# Nanobody substitutions at the interface with a GIY-YIG domain protein

The target was a GIY-YIG domain-containing protein from Chromobacteriaceae.

Target sequence, possibly one domain of the protein: MPASKSAAARDPQGRASPRPWFLYVLRCRDGALYTGVTTDVARRYAQHAAGKGARYTRLNPPQALALVLVCAGRSEALKAEYAFKRLDRAAKLDFLNRHAPADGDFSVFMSSPAAGNTD

Starting nanobody (VHH), numbered sequentially along the chain: EVQLVESGGGVVQPGGSLRLSCAASGFTSSRDALYWYRQAAGIERELIATIDYRGQTSYVDSVKGRFTISRDNSENTMYLQMNSLRAEDTGLYYCARYDYSRGYSEYWGQGTLVTVSS

Predicted starting complex, target first:
């Protein structure tokens, strides 16, 4: 629950605003990388971890997030996904080194649905 | 007292430029992304630009190459430089921030009006 009364100016029609899209990369066993796009990183990660995300991650579950990039829309996220998937492994690792958080902390993208009052 | 305050809107001619600012205060995490939305009268809000805490940006095609988002984490302020403005850029411009770490929370400013005379 938001803590501030100065928070959102509501859409005049009361409709929810479009959510951002994310490119995400999962690190799996043996350094394998899986790339996808989503509007909800926490939900999508949980699906992968539960074996409900993709055939590849059912067989090779994620160990951690390796990258999250915020995109202004679906088209932008898909372009980023295509560009990242075409990189060879050395270029992917260089990109991760330059753009992922150094401490591996992705908590800003991981929500706690229904438990929003808990610290 | 989480606050987002936009400023810098105004009236400009087509082809002109404006720089919008969004000052953010009251947030306990600096690792969030910040967002610019715009809304013309009677139309759904459109997400047009994003910048994350590391400076990674993304733009929708309609503004790419004309608008530049930036942020100054030391002052907790985000900017939108708008160049080559067109009549269709007219609208209310809002900055926004989402907090995913304690459940989903949306924070919005009140908006700043940009009018591009046609």
């Amino acid at each position: 629950m938001p803590a501030s009364k100065s928070a959102a100016a509501r859409d005049p029609q009361g409709r929810a605003s479009p959510r951002p899209w994310f490119l995400y990369v999962l690190r799996c066993r043996d350094g394998a990388l899986y790339t996808g796009v989503t509007t909800d990183v926490a939900r999508r990660y949980a699906q992968h971890a539960a074996g409900k995300g993709a055939r590849y991650t059912r067989l090779n579950p994620p160990q951690a997030l390796a990258l999250v990039l915020v995109c202004a829309g679906r088209s932008e996220a898909l372009k980023a996904e295509y560009a990242f998937k075409r990189l060879d492994r050395a270029a992917k690792l260089d990109f991760l080194n330059r753009h992922a958080p150094a401490d591996g902390d992705f908590s800003v993208f991981m929500s706690s649905p229904a438990a929003g009052n808990t610290d | 007292e989480v606050q987002l305050v936009e400023s810098g809107g105004g009236v400009v001619q087509p082809g002109g430029s404006l720089r919008l600012s969004c000052a953010a205060s009251g947030f306990t995490s600096s690792r969030d992304a910040l967002y610019w939305y715009r809304q013309a009268a009677g139309i759904e809000r459109e997400l047009i630009a994003t910048i994350d805490y590391r400076g990674q940006t993304s733009y929708v095609d309609s503004v790419k190459g004309r608008f530049t988002i930036s942020r100054d984490n030391s002052e907790n302020t985000m900017y939108l430089q708008m160049n080559s403005l067109r009549a269709e850029d007219t609208g209310l411009y809002y900055c926004a921030r989402y907090d995913y770490s304690r459940g989903y929370s949306e924070y919005w400013g009140q908006g700043t009006l940009v009018t591009v005379s046609s």

All structures were predicted, and every effect on binding was computed from the modelled interfaces rather than measured.

## CDR2 positions 58 and 59

The substitution p.Ser58Phe gave weaker predicted binding than the starting design, which remained the reference. It replaced a small hydroxyl side chain in CDR2 with a bulky aromatic ring. Neither nanobody could be placed reliably on the target, so there were no contacts to explain the loss.

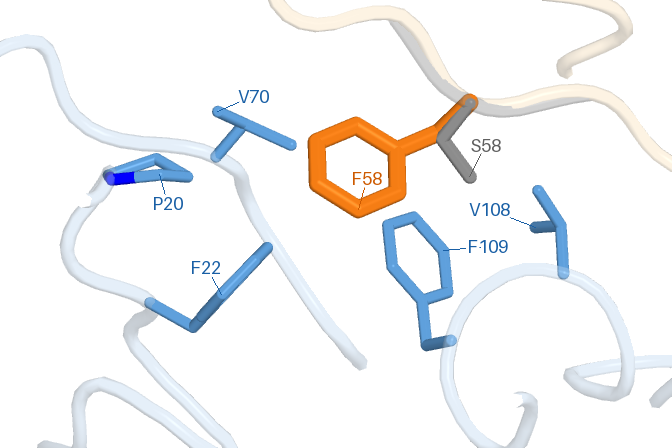
Substitution p.Ser58Phe near target Phe22, Val70 and Phe109, with the old binder laid onto the new pose (old side chain gray, new orange, target residues blue). These views use one predicted model apiece and draw its polar contacts as dashes; the text counts only contacts that most of the models share.

At the next position, p.Tyr59Lys strengthened the modelled interaction, and this mutant became the reference. The nanobody now had a defined position on the target, although its Lys59 only brushed target Ala72 and Glu76. A flexible, positive side chain may have suited the neighbourhood of that glutamate better than tyrosine did, but such faint contact explained little of the gain.

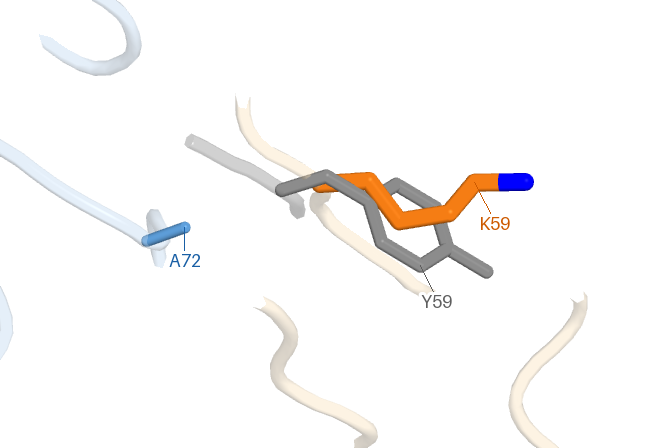
Substitution p.Tyr59Lys beside target Ala72.

## CDR1 and CDR3 at the target's charged loop residues

In CDR3, p.Tyr104Phe produced a predicted loss and was set aside. Binder Tyr104 had rested against target Arg19 and hydrogen-bonded to it. Phenylalanine kept the ring without the hydroxyl, and the mutant's placement became uncertain. This suggested that the hydrogen bond helped to position this particular reference.

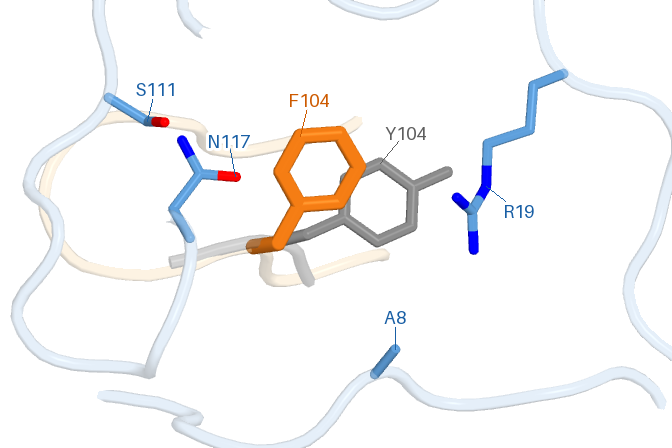
Substitution p.Tyr104Phe near target Ala8, Arg19 and Ser111, with the mutant laid onto the earlier design's pose.

With p.Arg31Lys in CDR1, predicted binding was weaker, and the reference stood. Binder Arg31 had formed salt bridges with target Asp103 and Asp105 while lying against target Val108. The lysine mutant had no dependable binding geometry. Positive charge alone was apparently insufficient, perhaps because the compact amine could not reproduce the hydrogen bonding of arginine's broad, flat guanidinium group.

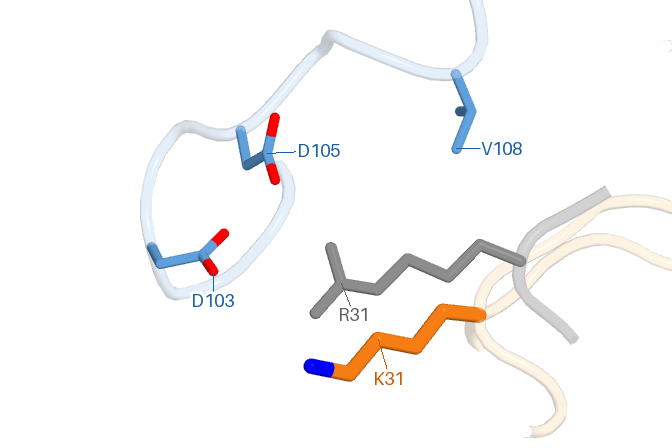
Substitution p.Arg31Lys with target Asp103, Asp105 and Val108.

The CDR3 substitution p.Glu106Leu weakened the modelled interaction and was not kept. Binder Glu106 had made a salt bridge with target Arg19, whereas leucine only grazed target Ala9, Arg10, Asp11 and Ser17. Binder Arg45 also lost its hydrogen bond to target Ser17. Elsewhere, binder Arg54 came against target Pro101, and binder Tyr104 gained packing and a hydrogen bond with target Asp40. These additions seemed not to compensate for replacing a charge pair with a hydrophobic side chain in largely polar surroundings.

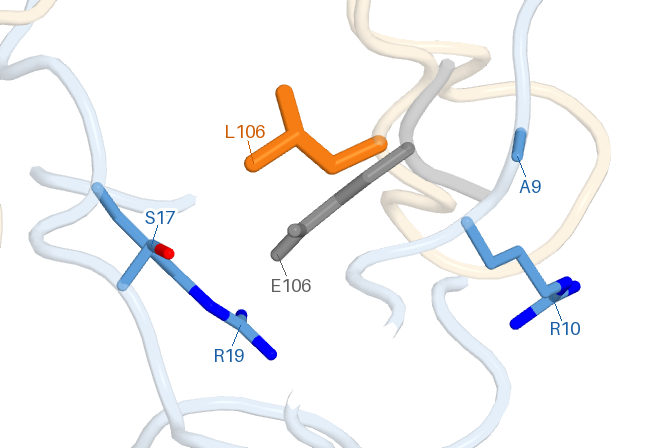
Substitution p.Glu106Leu with target Ala9, Arg10, Ser17 and Arg19.

For p.Tyr104Trp, the predicted loss was large, and the reference kept its tyrosine. Where binder Tyr104 had both touched and hydrogen-bonded to target Arg19, the mutant gave no reliable arrangement. Tryptophan lacked the hydroxyl, as phenylalanine had, and its larger ring system may also have been difficult to accommodate.

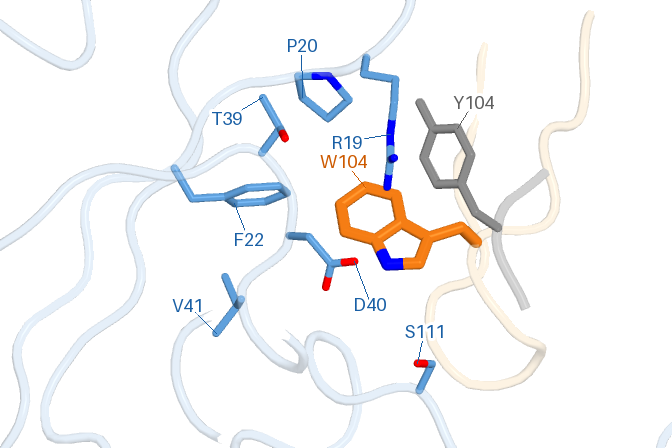
Substitution p.Tyr104Trp among target Arg19, Pro20, Phe22 and Asp40.

## CDR2 position 56

The mutant p.Gln56Phe showed far stronger predicted binding and became the reference, with Lys59 carried along. Binder Gln56 had lain against target His99, in a helix, hydrogen-bonding to both its backbone and its side chain. Phe56 instead settled against target Leu69, in a strand. Covering that leucine with an aromatic ring was plausibly worth more than the lost hydrogen bonds, since polar groups must give up their bonds to water before they can pair.

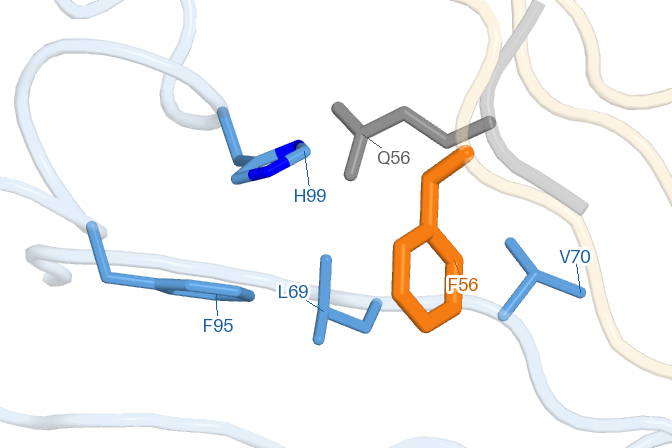
Substitution p.Gln56Phe with target Leu69, Val70, Phe95 and His99.

## CDR1 and CDR3 along target Pro101 to Ser111

Together, p.Arg31His + p.Tyr100Arg + p.Tyr104Leu left predicted binding about the same, and the reference was retained. The nanobody shifted on the target. Binder His31 replaced the salt bridge to target Asp103 with a hydrogen bond, and lay against target Pro101, Asp103 and Asp105. Binder Tyr100 had nestled against target Phe22, Val108 and Phe109, with its backbone hydrogen-bonded to target Ser111. In its place, Arg100 formed a salt bridge with target Asp40, touched target Ala42, Phe109 and Met110, and hydrogen-bonded to the backbone of target Ser111. Binder Leu104 kept the tyrosine's contact with target Arg19 but not with Pro113.

In the shifted complex, binder Tyr98 reached target Phe22 and Phe109, binder Ser101 made a main-chain hydrogen bond with target Ala114, and binder Tyr107 left target Lys5. Gains and losses appeared to balance, although the share of each substitution could not be separated.

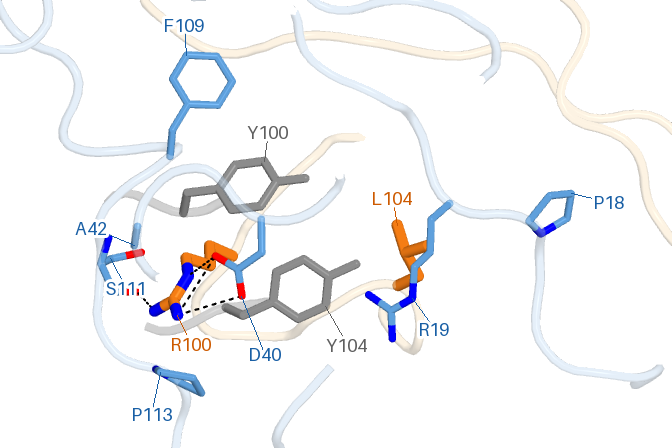
Substitutions p.Tyr100Arg + p.Tyr104Leu near target Arg19, Asp40, Ala42 and Phe109, with the old binder laid onto the new pose.

On its own, p.Tyr100Glu made the modelled interaction far weaker and was dropped. It removed the ring that had covered target Phe22, Val108 and Phe109, and the nanobody could no longer be placed with confidence. A short, negative side chain was probably a poor match for this hydrophobic patch. Arginine, tolerated in the preceding combination, had offered a longer nonpolar stem and had found a charge partner.

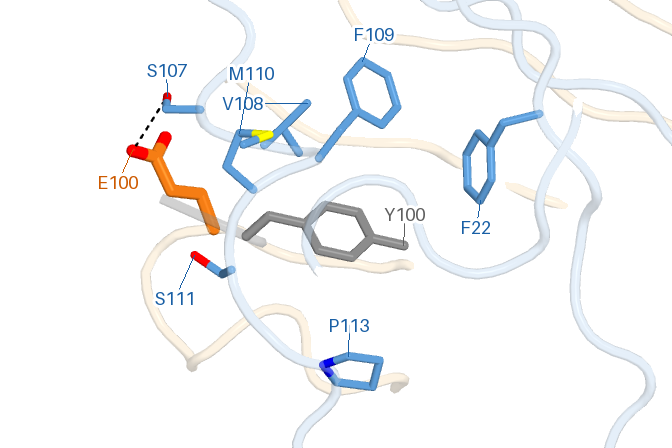
Substitution p.Tyr100Glu with target Phe22, Val108, Phe109 and Ser111.

Back in CDR1, p.Arg31Ala caused a large predicted loss, so arginine stayed. Binder Ala31 touched target Val108 but could not replace the salt bridge to target Asp103. Binder Tyr104 and Tyr107 also lost contact with target Pro113 and Lys5, respectively. Alongside the lysine and histidine mutants, this suggested that position 31 needed a well-placed polar bond to the aspartate.

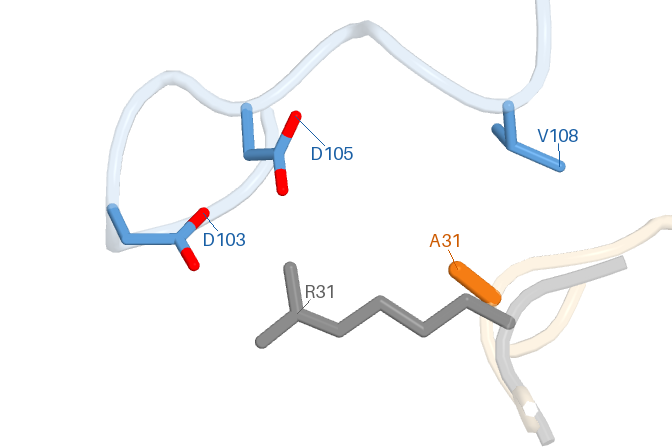
Substitution p.Arg31Ala with target Asp103, Asp105 and Val108.

The combination p.Ala33Pro + p.Ser101Arg + p.Ser105Arg brought a predicted gain, and all three substitutions entered the reference. In CDR1, Pro33 kept alanine's contact with target Val70 and also reached target Phe109. In CDR3, Ser101 had only skimmed target Ser107, Val108 and Ser111, whereas Arg101 lay against the first two. Binder Ser105 had been in marginal contact with target Lys5, and Arg105 found no lasting partner. Binder Tyr100 lost a backbone hydrogen bond to target Ser111, though the two main chains were bonded in the resulting complex, and binder Tyr104 left target Pro113. Fuller coverage of the hydrophobic patch was a plausible cause of the gain, but no single substitution could be credited.

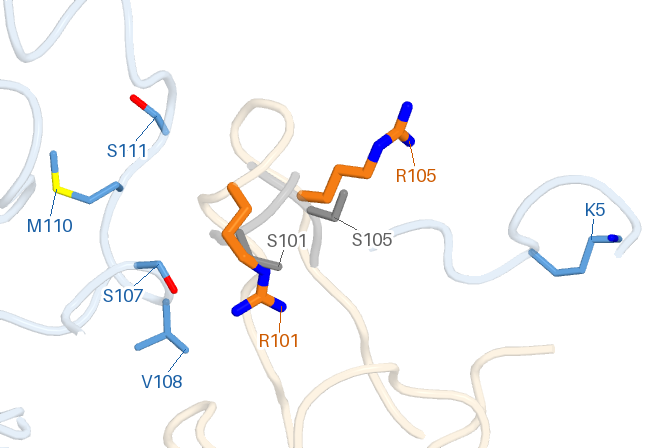
Substitutions p.Ser101Arg + p.Ser105Arg with target Lys5, Ser107, Val108 and Ser111.

After p.Arg101His, predicted binding was essentially unchanged, and the reference kept Arg101. Histidine gave up the contacts with target Ser107 and Val108 without forming steady new ones, and binder Trp108 parted from target Ala9. The arginine's packing therefore seemed dispensable, which argued against it as the sole source of the preceding gain.

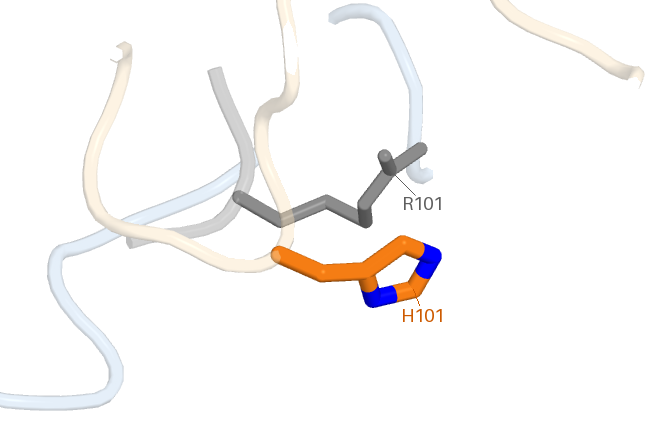
Substitution p.Arg101His, with the old binder laid onto the new pose and no target residue close enough to be drawn.

## Tyrosines and their neighbours in CDR2 and CDR3

The substitution p.Tyr98Phe made no appreciable difference to the modelled interaction and was not carried forward. Both rings sat against target Pro20. This CDR3 contact appeared to depend on the aromatic face, a common partner for proline, with little need for the hydroxyl.

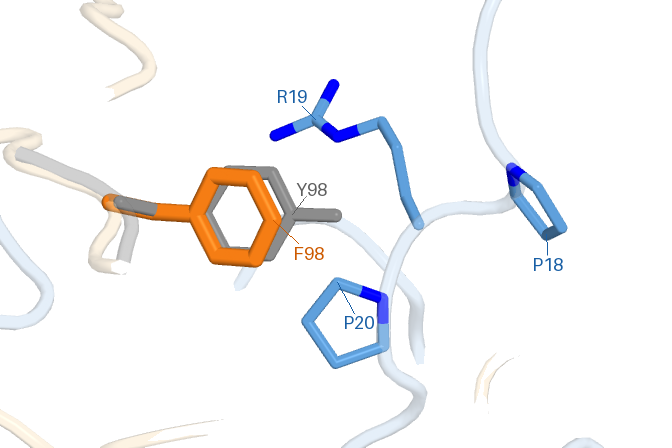
Substitution p.Tyr98Phe with target Pro18, Arg19 and Pro20.

With p.Tyr53Met + p.Ser58Leu + p.Tyr104Trp, predicted binding became far weaker, and the reference stood. Binder Tyr53 had only glanced off target Pro101. Binder Ser58 had fitted against target Cys71 and hydrogen-bonded to the backbone of target Ala72, while binder Tyr104 had leaned on target Arg19. The mutant had no trustworthy placement. Leucine lacked serine's small size and hydroxyl, and tryptophan at 104 had already fared badly alone in an earlier reference. Either could have contributed, and an effect of the methionine could not be excluded.

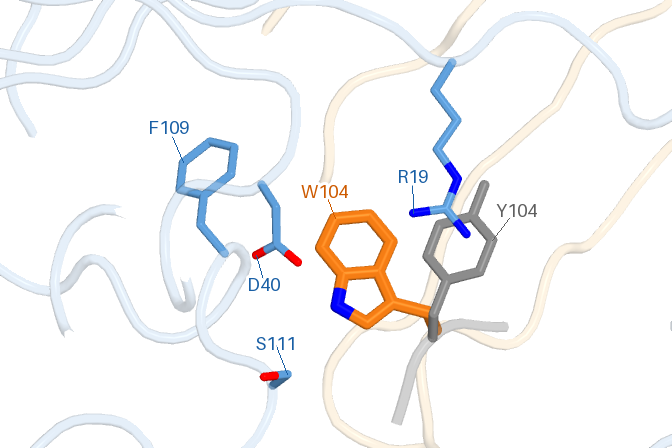
Substitution p.Tyr104Trp near target Arg19, Asp40 and Phe109, with the mutant laid onto the earlier design's pose.

The CDR3 mutant p.Gly103Ser + p.Tyr104Ile + p.Tyr107Phe was about level with the reference in predicted binding and did not replace it. Neither glycine nor serine at 103 engaged the target consistently. Binder Ile104 kept only a trace of the tyrosine's contact with target Arg19, and binder Phe107 lost the contact with target Ser6. The tolerance at 104 contrasted with the earlier phenylalanine result, possibly because Tyr104 no longer hydrogen-bonded to the arginine in this reference.

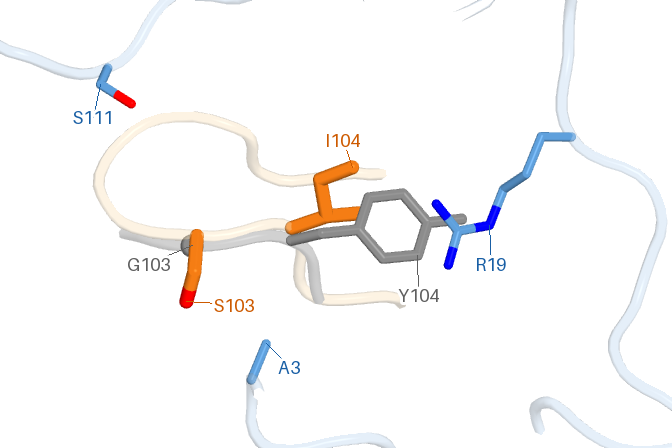
Substitutions p.Gly103Ser + p.Tyr104Ile with target Ala3, Arg19 and Ser111.

For p.Tyr107Gln, there was no clear predicted gain or loss, and tyrosine was retained. The binder's ring had touched target Ser6, whereas glutamine held no persistent contact, and binder Trp108 lost its contact with target Ala9. These particular contacts near the target's N terminus seemed to contribute little.

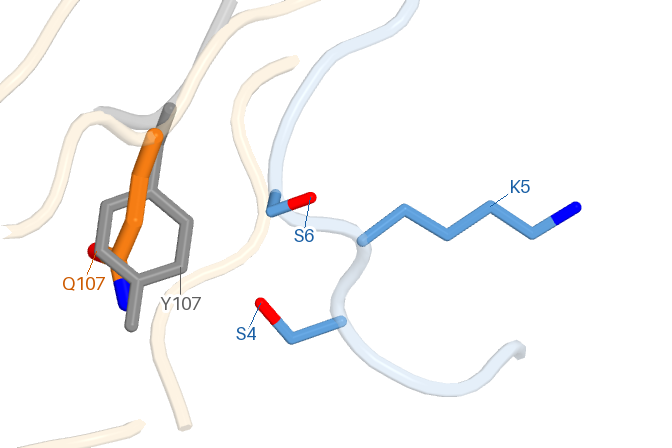
Substitution p.Tyr107Gln with target Ser4, Lys5 and Ser6.

With p.Gly103Arg, the modelled interaction held steady, and the reference stayed as it was. Neither residue made sustained contact with the target. The position apparently lay outside the working interface and had room for a long, charged side chain.

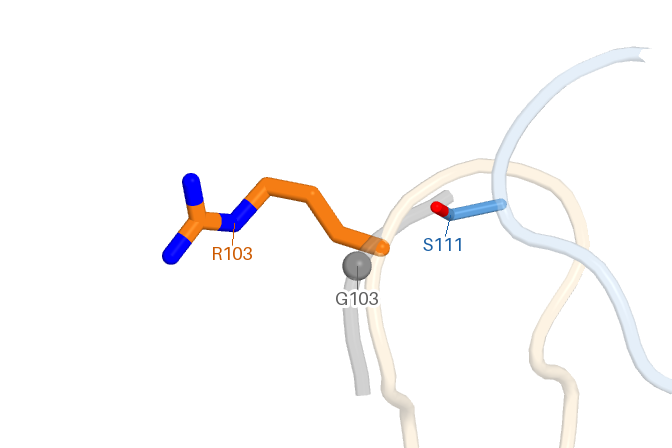
Substitution p.Gly103Arg near target Ser111.

## The interface as a whole

The best design overall carried p.Ala33Pro + p.Gln56Phe + p.Tyr59Lys + p.Ser101Arg + p.Ser105Arg. Its predicted binding was far stronger than that of the starting nanobody, and its interface was modelled with confidence.

Final sequence: EVQLVESGGGVVQPGGSLRLSCAASGFTSSRDPLYWYRQAAGIERELIATIDYRGFTSKVDSVKGRFTISRDNSENTMYLQMNSLRAEDTGLYYCARYDYRRGYREYWGQGTLVTVSS

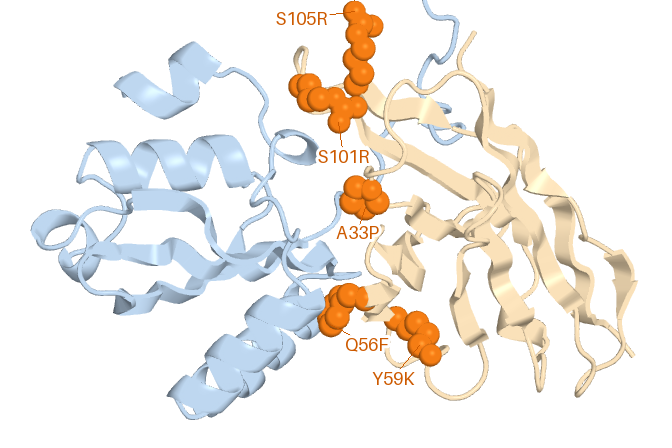
The whole final complex, with the target pale blue, the binder pale orange and the side chains that differ from the start as orange spheres.

The predictions favored a binder that covered the target's nonpolar surface at Pro20, Phe22, Leu69, Val70 and Phe109. On the binder, that meant phenylalanine at 56, tyrosine at 100 and either of these rings at 98. Binder Pro33 joined this surface as part of a favorable combination, and Lys59 was preferred to tyrosine for reasons the contacts left open.

Among polar contacts, the predictions favored binder Arg31 paired with target Asp103, with histidine tolerated in one combination. They also supported an acidic binder Glu106, which had paired with target Arg19 when tested, and probably a small Ser58 beside the backbone of target Ala72. Other binder residues made contacts but were never varied, including Tyr35 and Thr50 at target Val70, Arg54 at the backbone of target Arg98 and Ala100, and framework Glu44 and Asp61 in salt bridges with target Arg15 and Lys79, respectively.

Binder positions 101, 103 and 107 tolerated the replacements tried, as did 104 with leucine or isoleucine in later combinations. The predictions disfavored lysine or alanine at 31, bulky hydrophobic residues at 58, glutamate at 100, leucine at 106 and tryptophan at 104, as well as phenylalanine at 104 where the tyrosine had hydrogen-bonded to target Arg19.